# Side-chain replacements in a nanobody against a Meiothermus cupredoxin domain

A binder at this site had to cover exposed aliphatic side chains, mostly on loops, while accommodating the hydroxyls, amides and backbone groups around them. The target was a cupredoxin domain-containing protein from Meiothermus, and the binder was a 123-residue nanobody. All structures were computed, and all outcomes were judged from the modelled interface rather than measured.

Target sequence: MRITGLMPLLLWLVSCGEFTNPNPGACQVVRMVSTQTGFRLANSNSANVSVKAGGCVEFVNDDANSVHNAQSRPGAPSNLAFNTAILTRDQSQKVVFNIVGEVEYICGVGSHATTMNGRITVQP

Starting nanobody: QVQLVESGGGLVQAGGSLRLSCAASGRTSGITLYAWFRQAPGKEREFVAAVTRRDIIEYADSVKGRFTISRDNAKNTVFLQMNSLKPEDTAVYYCAADRRIAGRGSSTPERYWGQGTQVTVSS

Predicted starting complex, target first:
């Protein structure tokens, strides 16, 4: 959600890192919803996630009917490459992204990459 | 700690069959998933098949209909039956097991790898 021009809510954005992220101190959460639906951020209908360098993404398997992982698409730059364990329902894994850049990610289980893909943007 | 030992690799002609075994030992309670991966020379390790404690099974597209993963829980052993083998199946095959870490919540599994077993399929 983009908030423009109406900023009394930002009073508690003040200074202390207490606000600018609705869940400060936690990773961005990406759910593995199903093979058909794919990856979804917990707070949006997108598979595209942004984090600042040094931030993290937590991948959570919400699919009771399958197992999934999250990995950089083969051929990704080595300094952005990652590969989680294969997660069963309710398992999760955090991945820290320290290097600014952009990497496509997929589920590498079965044929899931066709429907389970997204983009991670690591910002300065 | 979990130890995994693969066996059953070897040389086989295209169209043939092999059966791989992976015996798990050590702290095998809490294993939630067994998997097979493979790695051909110069390539990244790739997923082949997985089976969960609840018998959810997944296969890579390249092996569906030819390979069958199964397990024997009494012996802590997972198998990969490989039929209709092709030269492109040539690789080192690795067994993996994921174990739930007690007391840290249920989030991240701990992964263990075997040493690998070579499968070579000649044309």
């Amino acid at each position: 959600m983009r908030i423009t021009g109406l900023m009394p809510l930002l009073l508690w954005l003040v200074s202390c890192g207490e606000f600018t992220n609705p869940n400060p101190g936690a990773c961005q959460v990406v759910r593995m919803v199903s093979t058909q639906t794919g990856f979804r951020l917990a707070n949006s209908n997108s598979a595209n996630v942004s984090v600042k360098a040094g931030g993290c993404v937590e991948f959570v398997n919400d699919d009771a009917n399958s197992v999934h992982n999250a990995q950089s698409r083969p051929g990704a730059p080595s300094n952005l490459a990652f590969n989680t364990a294969i997660l069963t329902r309710d398992q999760s894994q955090k991945v820290v992204f320290n290097i600014v850049g952009e990497v496509e990610y997929i589920c590498g289980v079965g044929s899931h990459a066709t429907t389970m893909n997204g983009r991670i943007t690591v910002q300065p | 700690q979990v130890q995994l030992v693969e066996s059953g690799g070897g040389l086989v002609q295209a169209g043939g069959s092999l059966r791989l075994s992976c015996a798990a030992s050590g702290r095998t309670s809490g294993i939630t998933l067994y998997a097979w991966f493979r790695q051909a020379p110069g390539k990244e390790r790739e997923f082949v098949a997985a089976v969960t404690r609840r018998d959810i099974i997944e296969y890579a597209d390249s092996v569906k209909g030819r390979f069958t993963i199964s397990r024997d829980n009494a012996k802590n052993t997972v198998f990969l039956q490989m039929n209709s083998l092709k030269p492109e199946d040539t690789a080192v095959y690795y067994c993996a097991a994921d174990r739930r870490i007690a007391g840290r919540g249920s989030s991240t599994p701990e992964r263990y790898w075997g040493q690998g077993t070579q499968v070579t399929v000649s044309s």

Numbering runs sequentially along each chain, not by an antibody scheme. Each round modified the best design so far, called the reference, and was compared with it.

## Round 1: Pro109Val

Pro109, in the binder's CDR3, rested against target Leu87 and Gln91. Valine sharply reduced predicted binding. No reliable complex emerged, perhaps because the starting loop depended on proline's rigidity, and the starting design remained the reference.

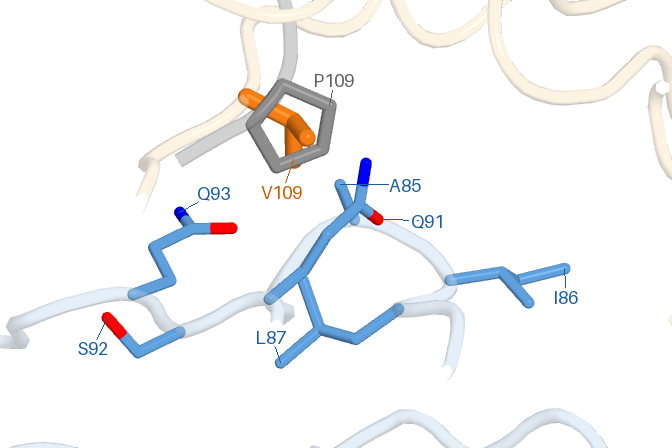
Pro109Val near target Leu87 and Gln91, with the old side chain gray, the new one orange and target residues blue. These views use one predicted model apiece and draw its polar contacts as dashes; the description keeps to bonds found in a majority of the models.

## Round 2: Ser106Thr + Ser107Gly

In CDR3, Ser106 grazed target Asp90, and Ser107 shared a backbone-to-backbone hydrogen bond with target Ser92. Predicted binding was essentially unchanged, and the pair was not kept. Thr106 packed against Asp90 and Gly107 preserved the bond, which needs no side chain, while binder Phe37 lost contact with target Ile86.

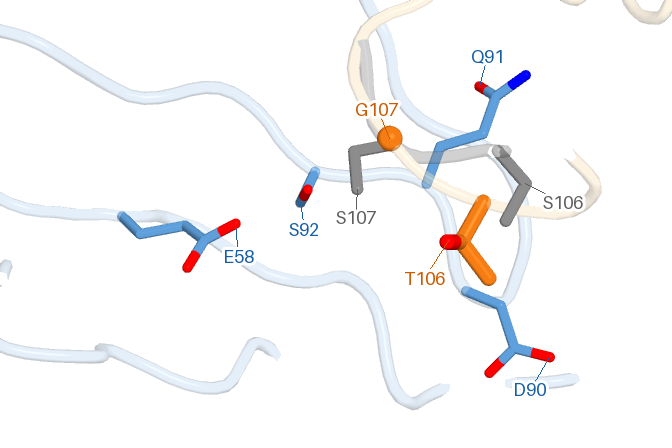
Ser106Thr + Ser107Gly beside target Asp90, Gln91 and Ser92.

## Round 3: Thr32Ile + Glu58Tyr

Thr32 in CDR1 hydrogen-bonded to target Gln91. Glu58 in CDR2 bonded to target Ser66 and touched target Val67 and Val109. Together, the replacements were predicted to weaken binding greatly and were dropped. The nanobody could not be placed with confidence; lost hydrogen bonds or added bulk at either position might have been responsible.

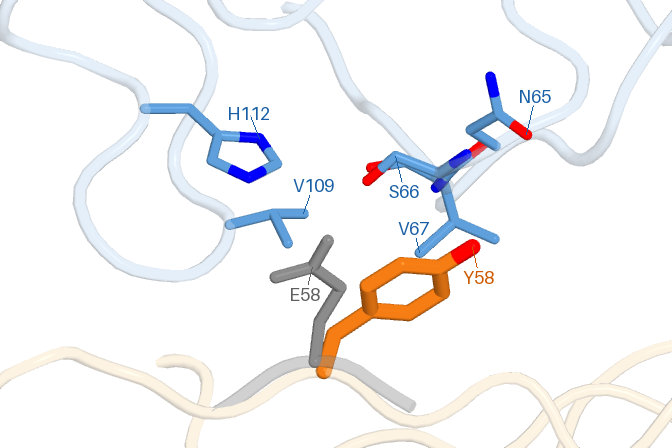
Glu58Tyr laid onto the reference pose, near target Ser66, Val67 and Val109.

## Round 4: Leu33Phe + Thr108Ala

Leu33 in CDR1 lay against target Val67, Ile86 and Thr88. Thr108 in CDR3 bonded to the backbone of target Ser92 through both backbone and hydroxyl, and touched target Gln93. Predicted binding fell steeply, so the reference stood. The pose became uncertain, possibly from aromatic crowding, the missing hydroxyl or both.

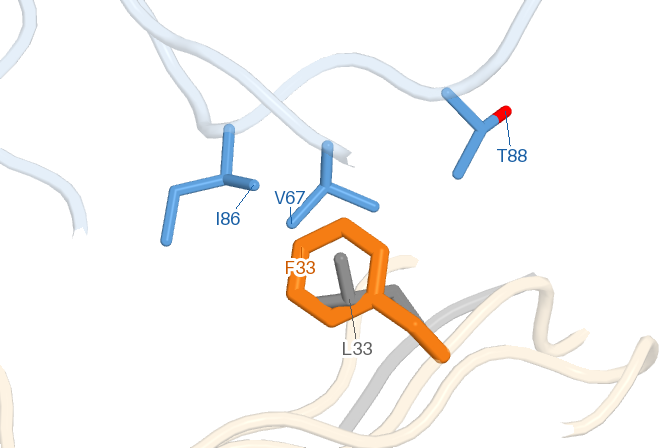
Leu33Phe among target Val67, Ile86 and Thr88.

## Round 5: Glu58Tyr + Ser107Thr

Binder Glu58 hydrogen-bonded to target Ser66, and binder Ser107 paired with the backbone of target Ser92. A large reduction in predicted binding ruled this combination out. No dependable pose was found. Sharing Glu58Tyr with round 3 cast suspicion on the tyrosine, although neither round isolated it.

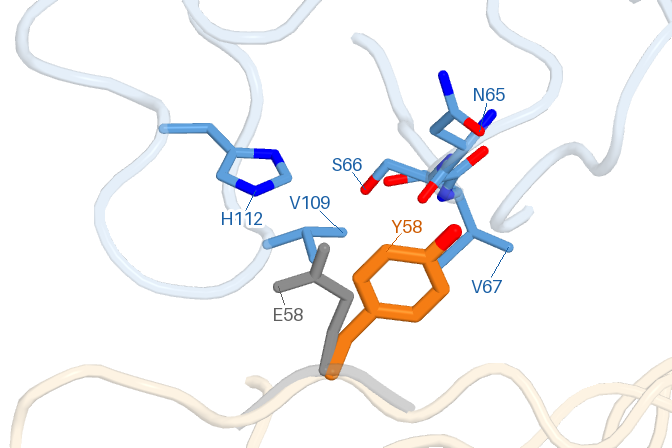
Glu58Tyr superimposed on the reference pose, with target Asn65, Ser66 and His112.

## Round 6: Thr108Val

The hydroxyl of binder Thr108 bonded to the backbone of target Ser92. Valine was predicted to weaken binding severely and was discarded. The model gave no trustworthy contacts. Because valine nearly matches threonine in shape but has a methyl in place of the hydroxyl, that hydrogen bond probably mattered.

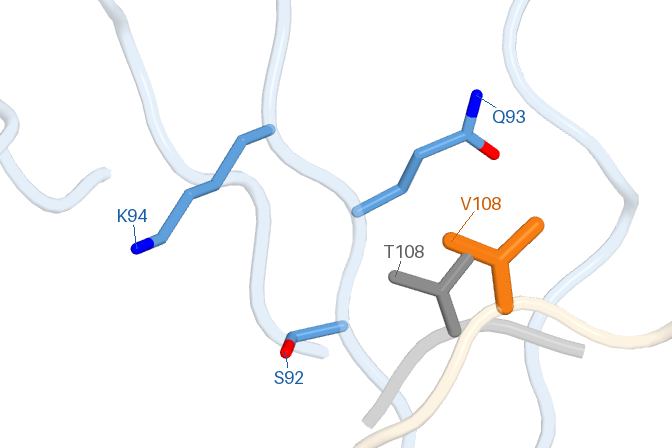
Thr108Val alongside target Ser92, Gln93 and Lys94.

## Round 7: Tyr34Met

Tyr34 in CDR1 had no consistent target contact. Methionine left predicted binding about the same and was not adopted. It likewise found no steady partner. Elsewhere, binder Ser107 gained a bond to the backbone of target Asp90, and binder Phe37 separated from target Ile86.

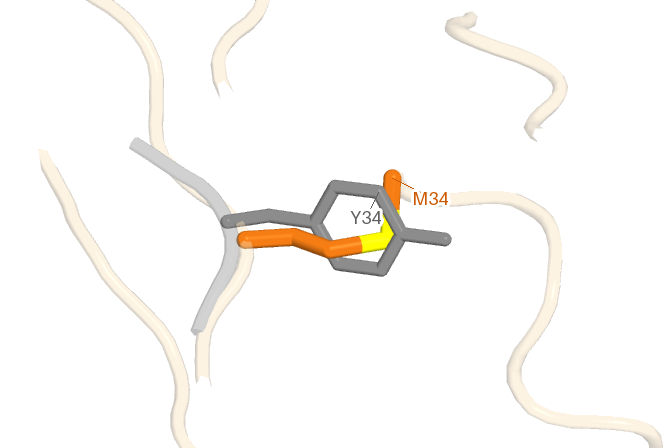
Tyr34Met, with no target residue near enough to draw.

## Round 8: Glu58Ala + Pro109Lys

Binder Glu58 engaged target Ser66, Val67 and Val109, while binder Pro109 met target Leu87 and Gln91. Predicted binding was greatly reduced, and neither replacement was retained. No convincing complex formed in the model. Losing glutamate's hydrogen bond, loosening CDR3 or placing a charge beside leucine could each have contributed.

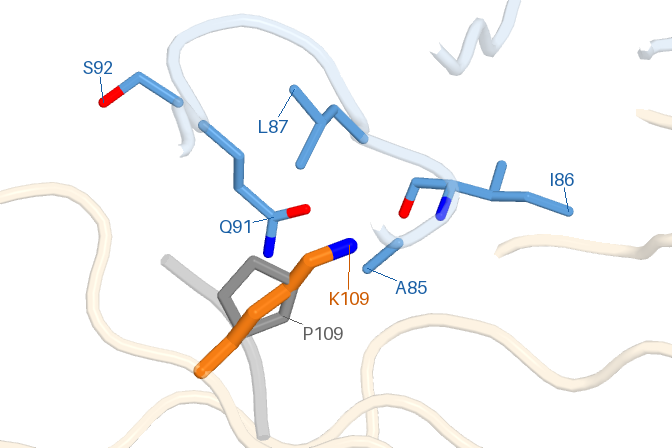
Pro109Lys laid onto the reference pose, near target Ile86, Leu87 and Gln91.

## Round 9: Tyr59Ser + Ser107Gly

Tyr59 in CDR2 only brushed target Gly110, and binder Ser107 made its backbone bond to target Ser92. With predicted binding effectively unchanged, the reference stayed. Ser59 remained marginal and Gly107 held the bond, suggesting that neither original side chain contributed much. Binder Phe37 again lost target Ile86.

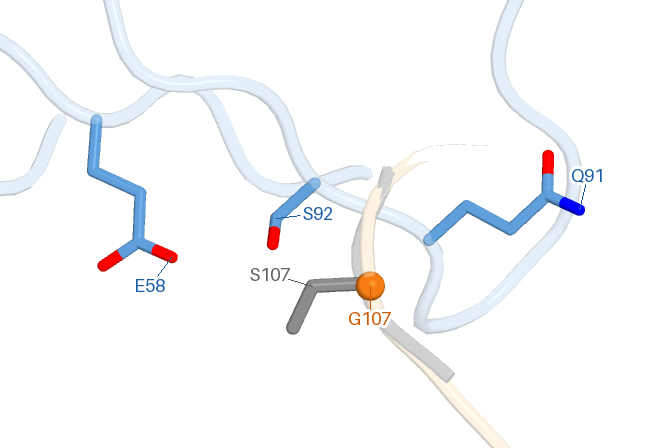
Ser107Gly near target Glu58, Gln91 and Ser92.

## Round 10: Ile101Val

Ile101 in CDR3 lacked a stable target partner. Shortening it made no appreciable difference to predicted binding, so it was left as isoleucine. Valine made no steady contact either. The bond from binder Thr32 to target Gln91 disappeared, hinting that it was dispensable.

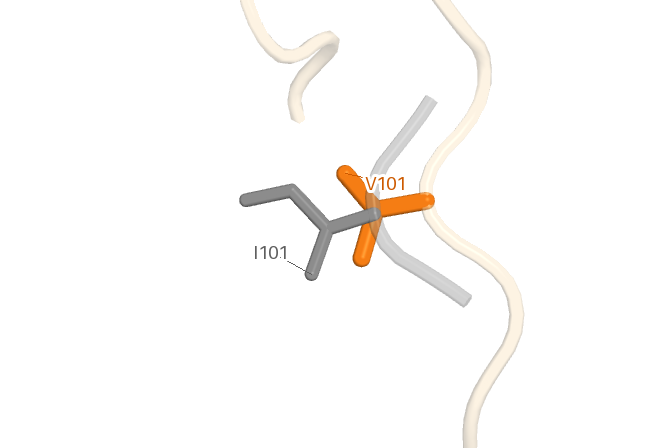
Ile101Val, with no target residue within drawing range.

## Round 11: Ser107Thr

Binder Ser107 held target Ser92 backbone to backbone. Predicted binding stayed level, and threonine was not carried forward. Thr107 bonded to both the backbone and side chain of Ser92, while binder Phe37 lost target Ile86. This tolerance pointed further to Glu58Tyr as the problem in round 5.

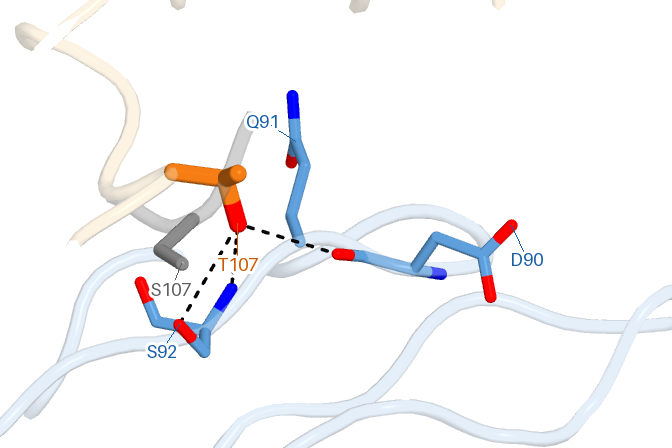
Ser107Thr near target Asp90, Gln91 and Ser92, with the old binder laid onto the new pose.

## Round 12: Thr52Leu

Thr52 in CDR2 sat against target Thr88. Leucine was predicted to weaken binding substantially and was rejected. The pose was unreliable; a longer, wholly nonpolar side chain may not have fitted beside the target's threonine.

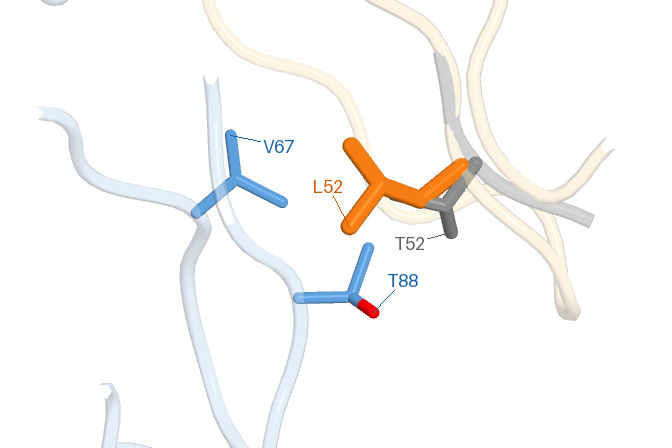
Thr52Leu superimposed on the reference pose, beside target Val67 and Thr88.

## Round 13: Leu33Ala

Binder Leu33 spanned target Val67, Ile86 and Thr88. Trimming it to alanine strongly reduced predicted binding, so leucine stayed. No well-defined pose remained, plausibly because a methyl group could not cover this largely hydrophobic patch.

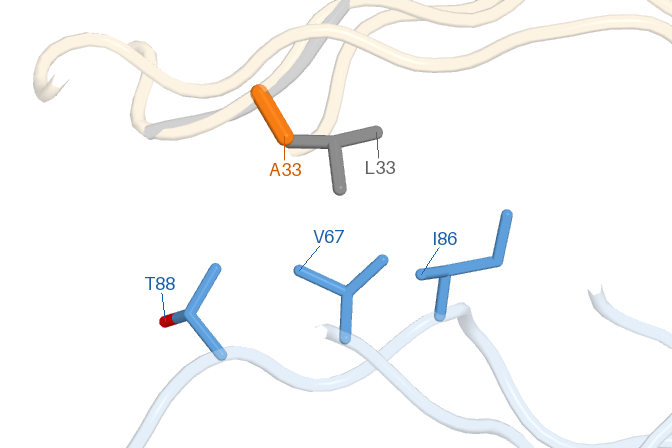
Leu33Ala laid onto the reference pose, among target Val67, Ile86 and Thr88.

## Round 14: Arg111Gln

Arg111 in CDR3 leaned on target Ala85. Predicted binding was greatly improved, and this variant became the reference. Gln111 kept that contact, framework Glu44 reached target Pro74, and binder Glu58 lost its contact with target Val67. A shorter, neutral side chain may have suited the nonpolar surroundings better, although the contacts alone did not explain so large a gain.

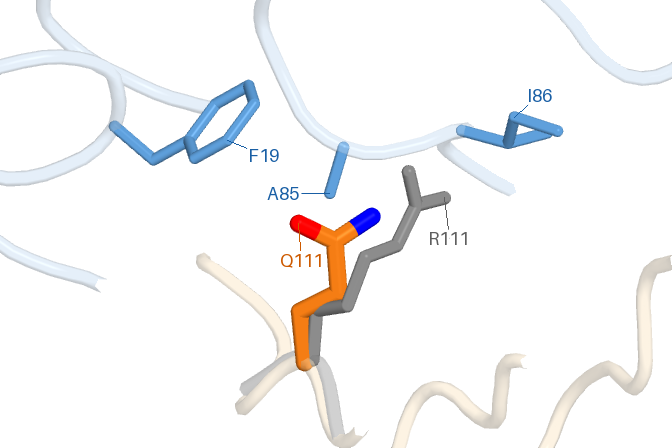
Arg111Gln near target Phe19, Ala85 and Ile86, with the old binder laid onto the new pose.

## Round 15: Asp98Val + Pro109Val

In CDR3, Asp98 scarcely reached target Ala85 and Ile86, while Pro109 contacted target Leu87 and Gln91. Added to Arg111Gln, the pair was predicted to strengthen binding and was kept. Binder Val98 packed against Ala85 and Ile86, binder Val109 retained proline's partners, and binder Gln111 gained a hydrogen bond to the Ile86 backbone. Binder Leu33 and Thr108 lost their packing with target Thr88 and Gln93, respectively.

Exchanging a carboxylate for a hydrophobic group beside nonpolar residues plausibly helped, but Asp98Val was never tested alone. Since Pro109Val had been damaging in round 1, its effect apparently depended on the residues at binder positions 98, 111 or both.

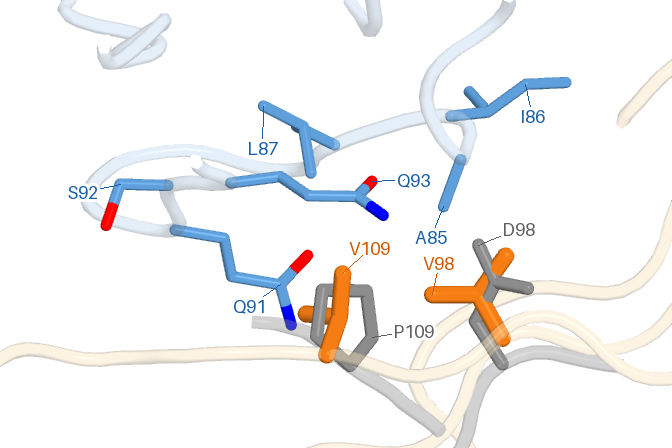
Asp98Val + Pro109Val against target Ala85, Ile86, Leu87 and Gln91.

## Asp98Val + Pro109Val + Arg111Gln

The best design overall carried these three replacements. Its interface was modelled with confidence, and its predicted binding was greatly improved over the start.

Final nanobody: QVQLVESGGGLVQAGGSLRLSCAASGRTSGITLYAWFRQAPGKEREFVAAVTRRDIIEYADSVKGRFTISRDNAKNTVFLQMNSLKPEDTAVYYCAAVRRIAGRGSSTVEQYWGQGTQVTVSS

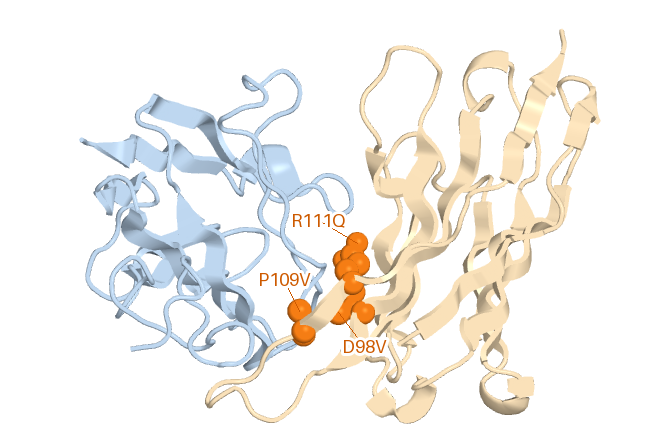
The final complex, with the target pale blue, the binder pale orange and side chains differing from the start as orange spheres.

## What the predictions favored

The predictions favored hydrophobic cover for target Ala85, Ile86 and Leu87, supplied by binder Leu33, Phe37, Phe47, Val98 and Val109, although the Phe37 contact could be lost at little apparent cost. Neutral glutamine at binder position 111 gave the clearest single gain. Around this core, they favored a hydroxyl at binder position 108, a compact threonine at 52 and probably glutamate at 58 to bond with target Ser66. Binder positions 34, 59, 101, 106 and 107 tolerated the replacements tried.

The changes to avoid were shrinking binder Leu33 to alanine, enlarging Thr52 to leucine and removing the Thr108 hydroxyl. Aromatics at binder positions 33 and 58 and lysine at 109 were suspect, but were tested only in pairs. Valine at binder position 109 was favored only in the company of Val98 and Gln111.